The target is a Holliday junction resolvase from Alphaproteobacteria, an enzyme that cuts four-way DNA junctions.

Target sequence: MTAIGFNISKGAIWSCVLDGTRTAPEFRDLGRQRFNPDQPRPELANYFKQVLGEIIDRVPSPRIAYRLTLNAKSADQVAYLCFPFGILNLVAHERGLAIDQFTTASFSKKALGFSGDRLDACDTIKGRPDNWDRDAKLAALSAWMVLDG

Starting minibinder, 94 residues: GETMADKASKFMDDVFAAMEEIYLENKDNPVIAKAFANLFVEGTPEYRLKMALHDYVDYLVELAKEGGEEEADKYLAELKVAVKAYLDAFVANN

Backbone model:
Amino acid sequence: MTAIGFNISKGAIWSCVLDGTRTAPEFRDLGRQRFNPDQPRPELANYFKQVLGEIIDRVPSPRIAYRLTLNAKSADQVAYLCFPFGILNLVAHERGLAIDQFTTASFSKKALGFSGDRLDACDTIKGRPDNWDRDAKLAALSAWMVLDG
Amino acid sequence: GETMADKASKFMDDVFAAMEEIYLENKDNPVIAKAFANLFVEGTPEYRLKMALHDYVDYLVELAKEGGEEEADKYLAELKVAVKAYLDAFVANN
């Protein structure tokens, strides 16, 4: 079974494709797409619809997940962080695909069965990149959460 | 390869994750629920503490860029201990 995890931060869309199961995840692909966060919202919404759709369409029948960060300075900043995920939900709906929302707290030892640090746990994923950063790992953790247990 | 900026970002995410876990386990406690909401309300003690934390980790990132990486690592480790102690006390007292 295949899952796509998204982590969308200021200026970048991180996507990670995992296969396998929650107990035995396998890395398939990692993507990073830059965007201008200061672009007018309607143009940015159109951009997200296109790019998120293209990422999803490359994978046959994926389950979709994303990580929403609560690490923000204000309620206005939280609203800005939520914006692209509204579009992601629409894109998933149009394709009849399941989609789940997580926060960093969701990536727990109970949920995923790892020991130690959640980011270090990503280094146990079979086939993972040797030098992937924190944002890539958060996308991977999102995908991991929706693999079959 | 891990920069102080990477370490600071991870630390802040871990702190927010810990605070969210406290909130999720204590949803029916109005003191805890209010404190969590106040993290996003300007002028509250919780907001001010959060902003001070952001400012301190920003300082550590700059210190590391200026050649003080060993000092910044030490200070971040001490901050982790202090924040954990604070959160543990907050739970115990509410």
């Amino acid at each position: 079974m295949t899952a796509i995890g998204f982590n969308i931060s200021k200026g970048a869309i991180w996507s990670c494709v995992l296969d396998g199961t929650r107990t035995a995840p396998e890395f398939r692909d990692l993507g990073r797409q830059r965007f201008n966060p200061d672009q007018p919202r309607p143009e940015l919404a159109n951009y997200f619809k296109q790019v998120l759709g293209e990422i999803i369409d490359r994978v046959p029948s994926p389950r979709i997940a994303y990580r929403l960060t609560l690490n923000a300075k204000s309620a206005d900043q939280v609203a800005y962080l939520c914006f692209p995920f509204g579009i992601l939900n629409l894109v998933a709906h149009e394709r009849g695909l399941a989609i789940d929302q997580f926060t960093t707290a969701s990536f727990s030892k109970k949920a995923l069965g790892f020991s130690g640090d959640r980011l270090d746990a990503c280094d146990t994923i079979k086939g993972r990149p040797d030098n992937w950063d924190r944002d890539a790992k958060l996308a991977a953790l999102s995908a991991w959460m929706v693999l079959d247990g | 390869g891990e920069t102080m900026a990477d370490k600071a970002s991870k630390f802040m995410d871990d702190v927010f994750a810990a605070m969210e876990e406290i909130y999720l386990e204590n949803k029916d406690n109005p003191v805890i629920a209010k404190a969590f909401a106040n993290l996003f309300v300007e002028g509250t003690p919780e907001y001010r503490l959060k902003m001070a934390l952001h400012d301190y980790v920003d300082y550590l990132v700059e210190l590391a860029k200026e050649g003080g990486e060993e000092e910044a690592d030490k200070y971040l480790a001490e901050l982790k201990v202090a924040v954990k102690a604070y959160l543990d006390a907050f739970v115990a007292n509410n």

The site includes a target loop from T69 to K73, the stretch from T103 to A105, and several basic side chains, among them R67 and R134. The binder meets it mainly with helices 1 and 3. All structures and binding effects here come from computation rather than experiment. Each step mutates the binder and is compared with the running best.

## Step 1: K10D

The predicted effect of K10D on binding is favorable. This helix 1 lysine pairs with target D117 but also lies against the positive R134. Aspartate instead forms salt bridges with target K10 and R134, and binder D14 gains one with R134. These attractions probably outweigh the repulsion from nearby target D135. The mutation is carried forward.

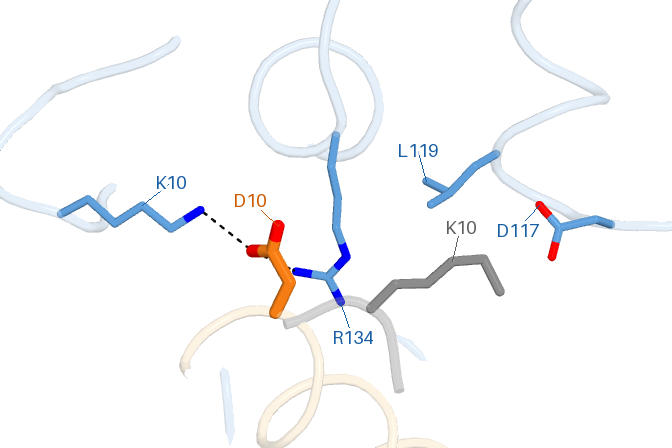
K10D beside target K10, D117, L119 and R134, with the old side chain gray, the new one orange and target residues blue. In every panel, a dashed line is a polar contact in that particular model; a bond that most other predictions lack is treated as absent in the text.

## Step 2: D10Q

Here's my read on D10Q: a large predicted loss in affinity. Glutamine still rests against target R134 but loses both salt bridges, suggesting that negative charge is what counts here. D10 stays.

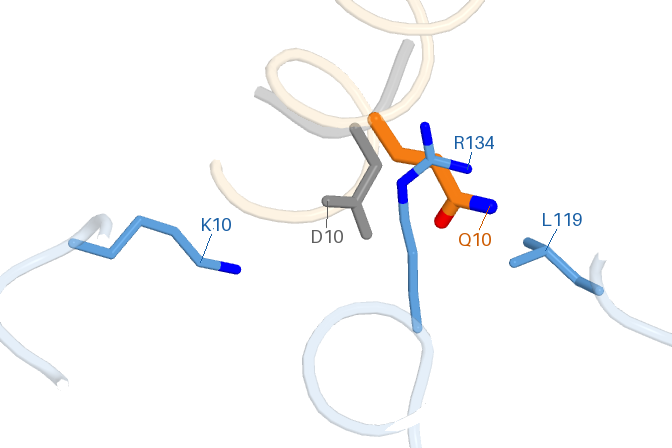
D10Q with target K10, L119 and R134.

## Step 3: E21Y and L24F

Together, E21Y and L24F leave a weaker predicted binder. On helix 1, tyrosine trades a salt bridge with target R118 for packing against A105, while phenylalanine loses leucine's faint contact with A105. The missing bridge is a plausible cause, but this step cannot separate the mutations. Neither is kept.

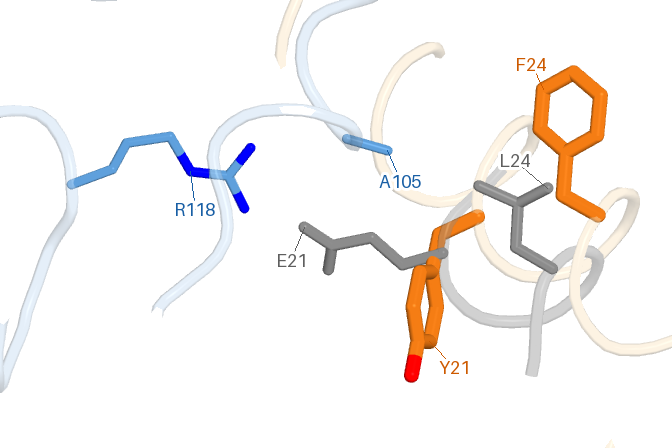
E21Y and L24F with target A105 and R118.

## Step 4: E20M

The computed effect of E20M is strongly detrimental. This helix 1 glutamate lies against target L70, T103 and A105 and hydrogen bonds to T103. Methionine is poorly suited to that bond, but the variant cannot be placed reliably on the target, so the explanation is tentative. E20 stays.

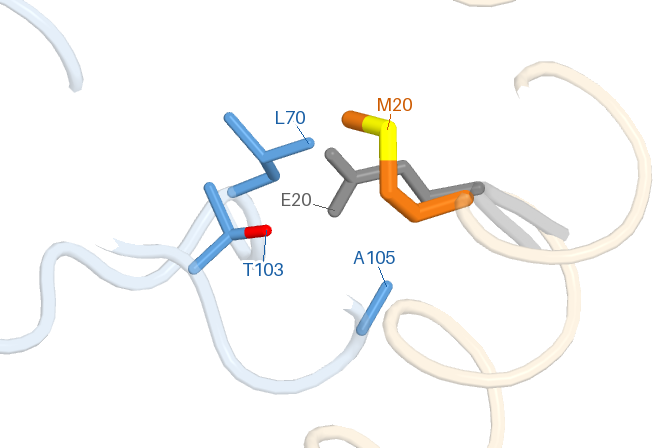
E20M laid onto the earlier design's pose, with target L70, T103 and A105.

## Step 5: Y47A

For Y47A, I read the prediction as no real difference. Helix 3 loses a hydrogen bond to the backbone of target K73. Meanwhile, binder H54 gains a hydrogen bond to target N71 and binder D55 pairs with K73, perhaps compensating. The running best keeps Y47.

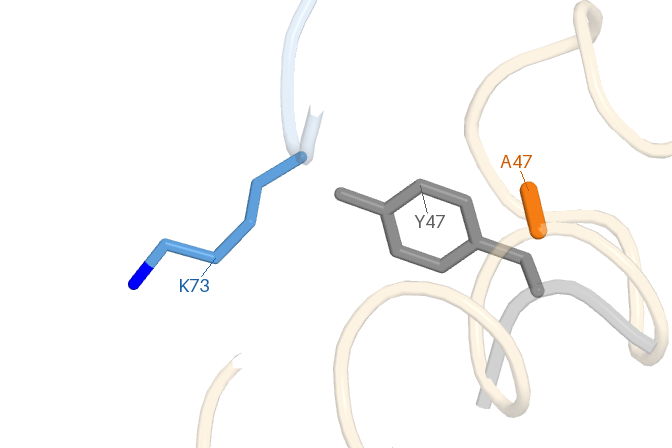
Y47A with target K73.

## Step 6: K50R and H54Y

K50R and H54Y leave a stronger predicted binder. On helix 3, arginine keeps lysine's hydrogen bond to the backbone of target A72. Histidine only lies against target K73, whereas tyrosine also packs against A72 and hydrogen bonds to N71 and the A72 backbone.

Elsewhere, the backbone of binder S9 bonds to target N71 and binder D55 pairs with target K73, while binder Y47 loses its hydrogen bond. Fuller engagement of the loop may explain the gain, though this step isolates neither mutation. Both are carried forward.

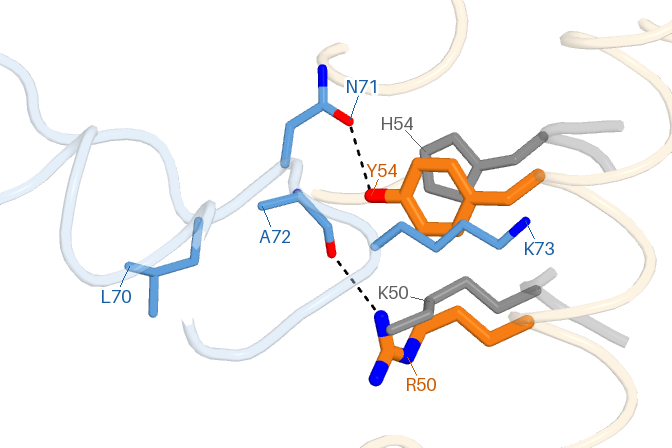
K50R and H54Y with target L70, N71, A72 and K73.

## Step 7: Y54R and V57A

The modelled effect of Y54R with V57A is strongly detrimental. Arginine keeps a hydrogen bond to target N71, but loses the A72 contacts and puts positive charge beside K73. Binder S9 and D13 also lose their bonds to N71. Repulsion is a likely contributor, although V57A could matter indirectly even without steady target contact before or after. Both are dropped.

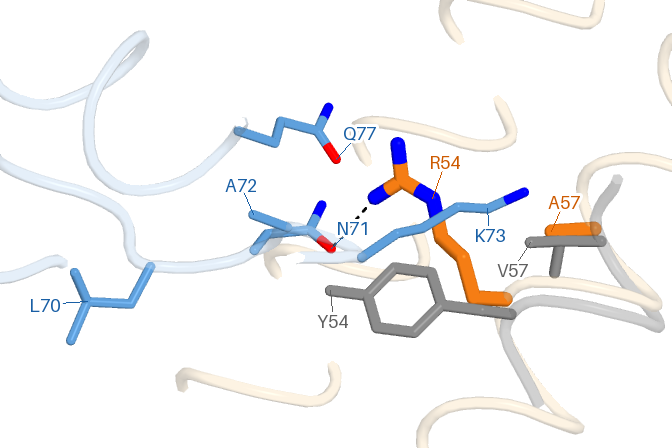
Y54R and V57A with target L70 to K73 and Q77.

## Step 8: Y54M

My read on Y54M is probably no real difference in predicted affinity. Methionine gives up both of tyrosine's hydrogen bonds but still lies against target A72 and K73. This suggests that packing matters more than hydrogen bonding here. Y54 stays.

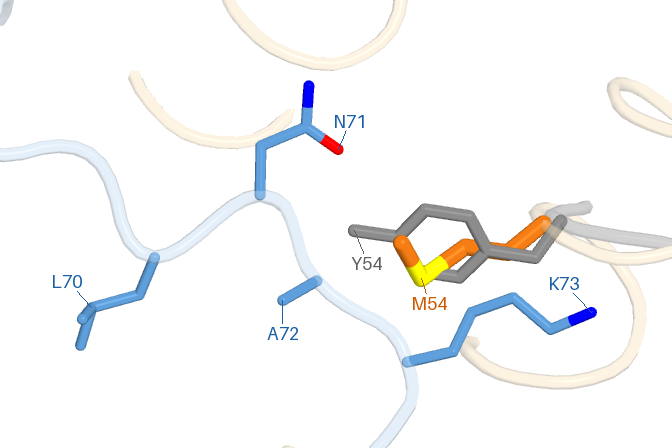
Y54M with target L70, N71, A72 and K73.

## Step 9: F16L

F16L leaves the binder stronger in the prediction. Both side chains sit on helix 1 against target L70 and N71. Binder S9 gains a hydrogen bond to N71 as binder D13 loses one, and binder E21 loses contact with target A105. The smaller leucine may fit the loop more comfortably, but the contacts do not clearly explain the gain. L16 joins the running best.

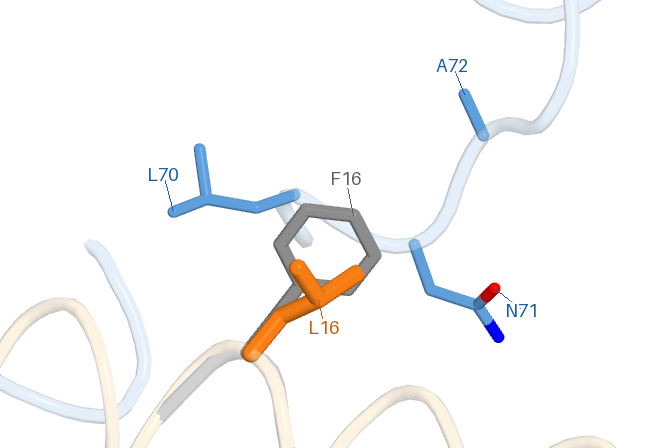
F16L with target L70, N71 and A72.

## Step 10: D6E

The predicted effect of D6E is neutral. Either acid on helix 1 rests against target K10, so the extra length seems to add nothing. D6 stays.

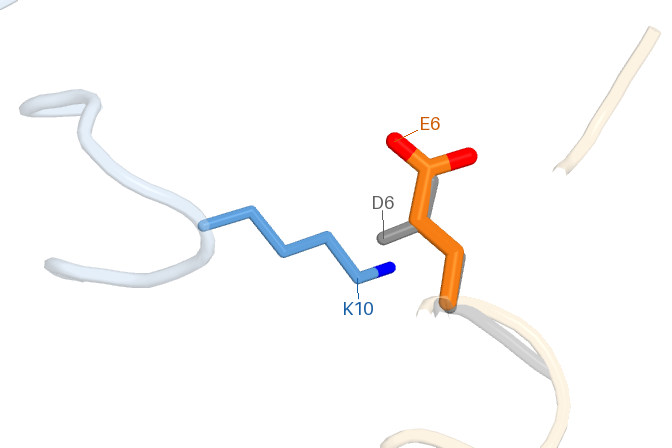
D6E with target K10.

## Step 11: L24N

My read on L24N is that computed affinity hardly moves. Leucine and the polar asparagine both merely graze target A105, which suggests a tolerant position at the interface's edge. L24 stays.

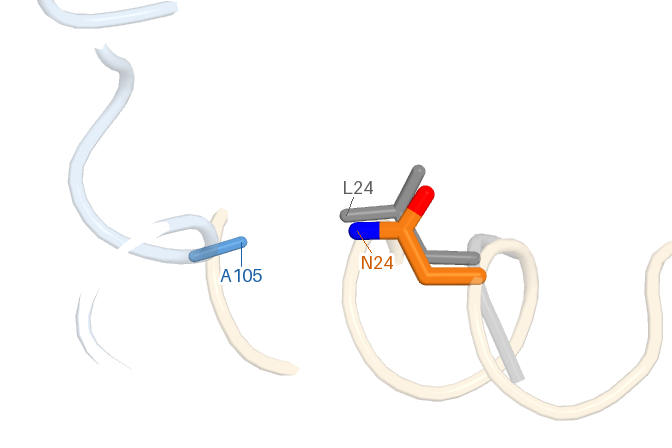
L24N with target A105.

## Step 12: D13E

D13E leaves a weaker predicted binder. From helix 1, aspartate bridges target R67 and R134 and hydrogen bonds to T69. Glutamate keeps R67 and T69 but loses R134, and binder D6 loses contact with target K10. The charge is unchanged, so the shorter side chain probably fits better between the arginines. D13 stays.

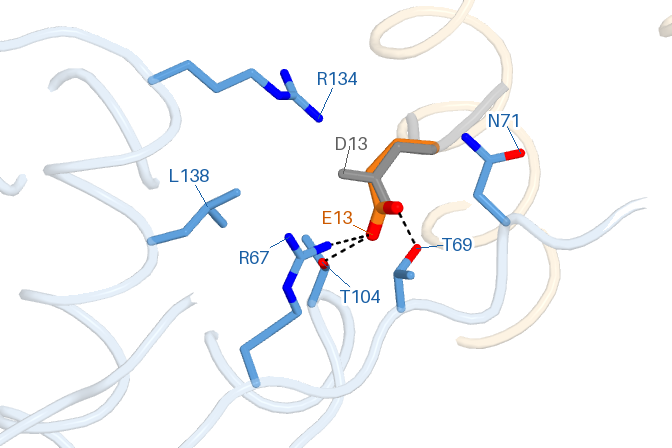
D13E with target R67, T69, N71, T104, R134 and L138.

## Step 13: D55L

The modelled effect of D55L on binding is neutral. Leucine removes a salt bridge from helix 3 to target K73 and makes no lasting contact of its own. That bridge apparently contributes little, as can happen when water competes for both charges. D55 stays.

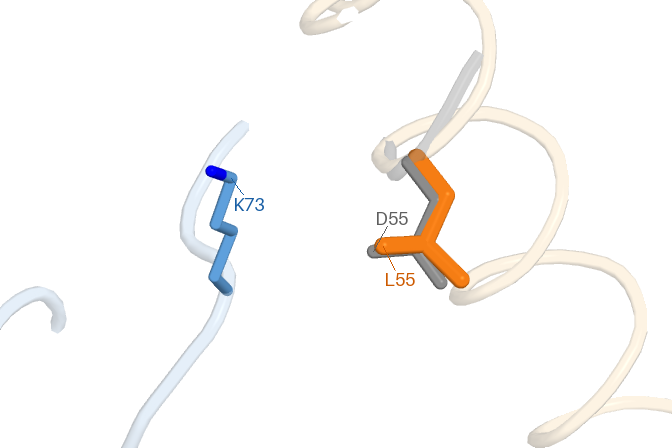
D55L with target K73.

## Step 14: E21A

Here's my read on E21A: probably a loss in predicted affinity. Alanine gives up the salt bridge to target R118 and only brushes A105, while binder L16 and E20 lose contact with target L70. Taken with step 3, this suggests that the bridge helps seat helix 1. E21 stays.

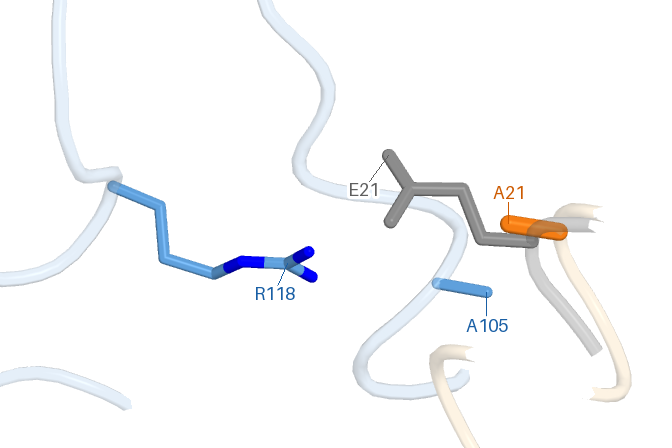
E21A with target A105 and R118.

## Step 15: R50K

R50K leaves an equally good binder in the prediction. Restoring lysine loses the hydrogen bond to the backbone of target A72, along with the bridge from binder D55 to target K73. Since this costs so little, H54Y probably supplies most of the gain in step 6. R50 stays.

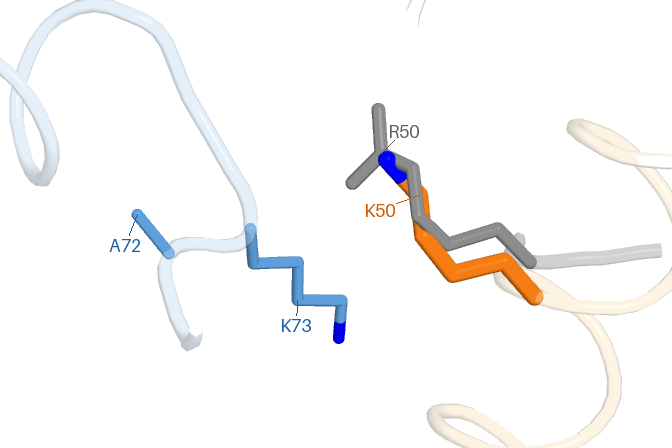
R50K with target A72 and K73.

## The final design and what the target wants

The overall best comes from step 9 and carries K10D, F16L, K50R and H54Y. It is predicted to bind far better than the start, with a confidently modelled interface.

Final sequence: GETMADKASDFMDDVLAAMEEIYLENKDNPVIAKAFANLFVEGTPEYRLRMALYDYVDYLVELAKEGGEEEADKYLAELKVAVKAYLDAFVANN

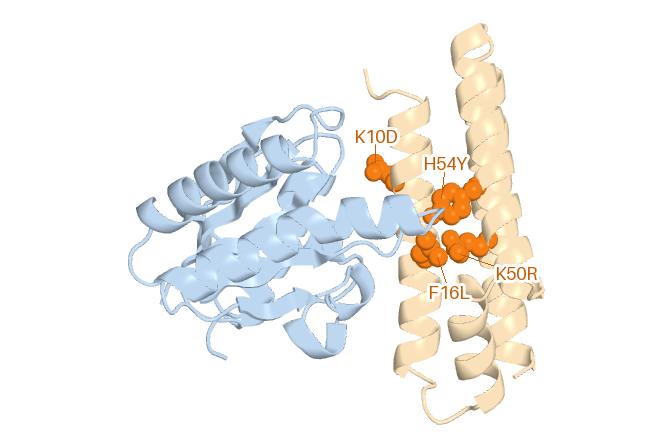
The final complex, with the target pale blue, the binder pale orange and side chains that differ from the start as orange spheres.

The predictions favor an acidic face on binder helix 1: D10 for target K10 and R134, the short D13 between target R67 and R134, and E21 for target R118. They also favor keeping binder E20 against target T103. Along the target loop from L70 to K73, they prefer leucine to phenylalanine at binder position 16, and a sizeable uncharged side chain, tyrosine or methionine, at position 54.

Binder positions 6, 24, 47, 50 and 55 tolerate the single mutations tried. The predictions argue against removing the negative charge at 10, 20 or 21, against lengthening the acid at 13 and, less certainly, against placing a positive charge at 54 beside target K73.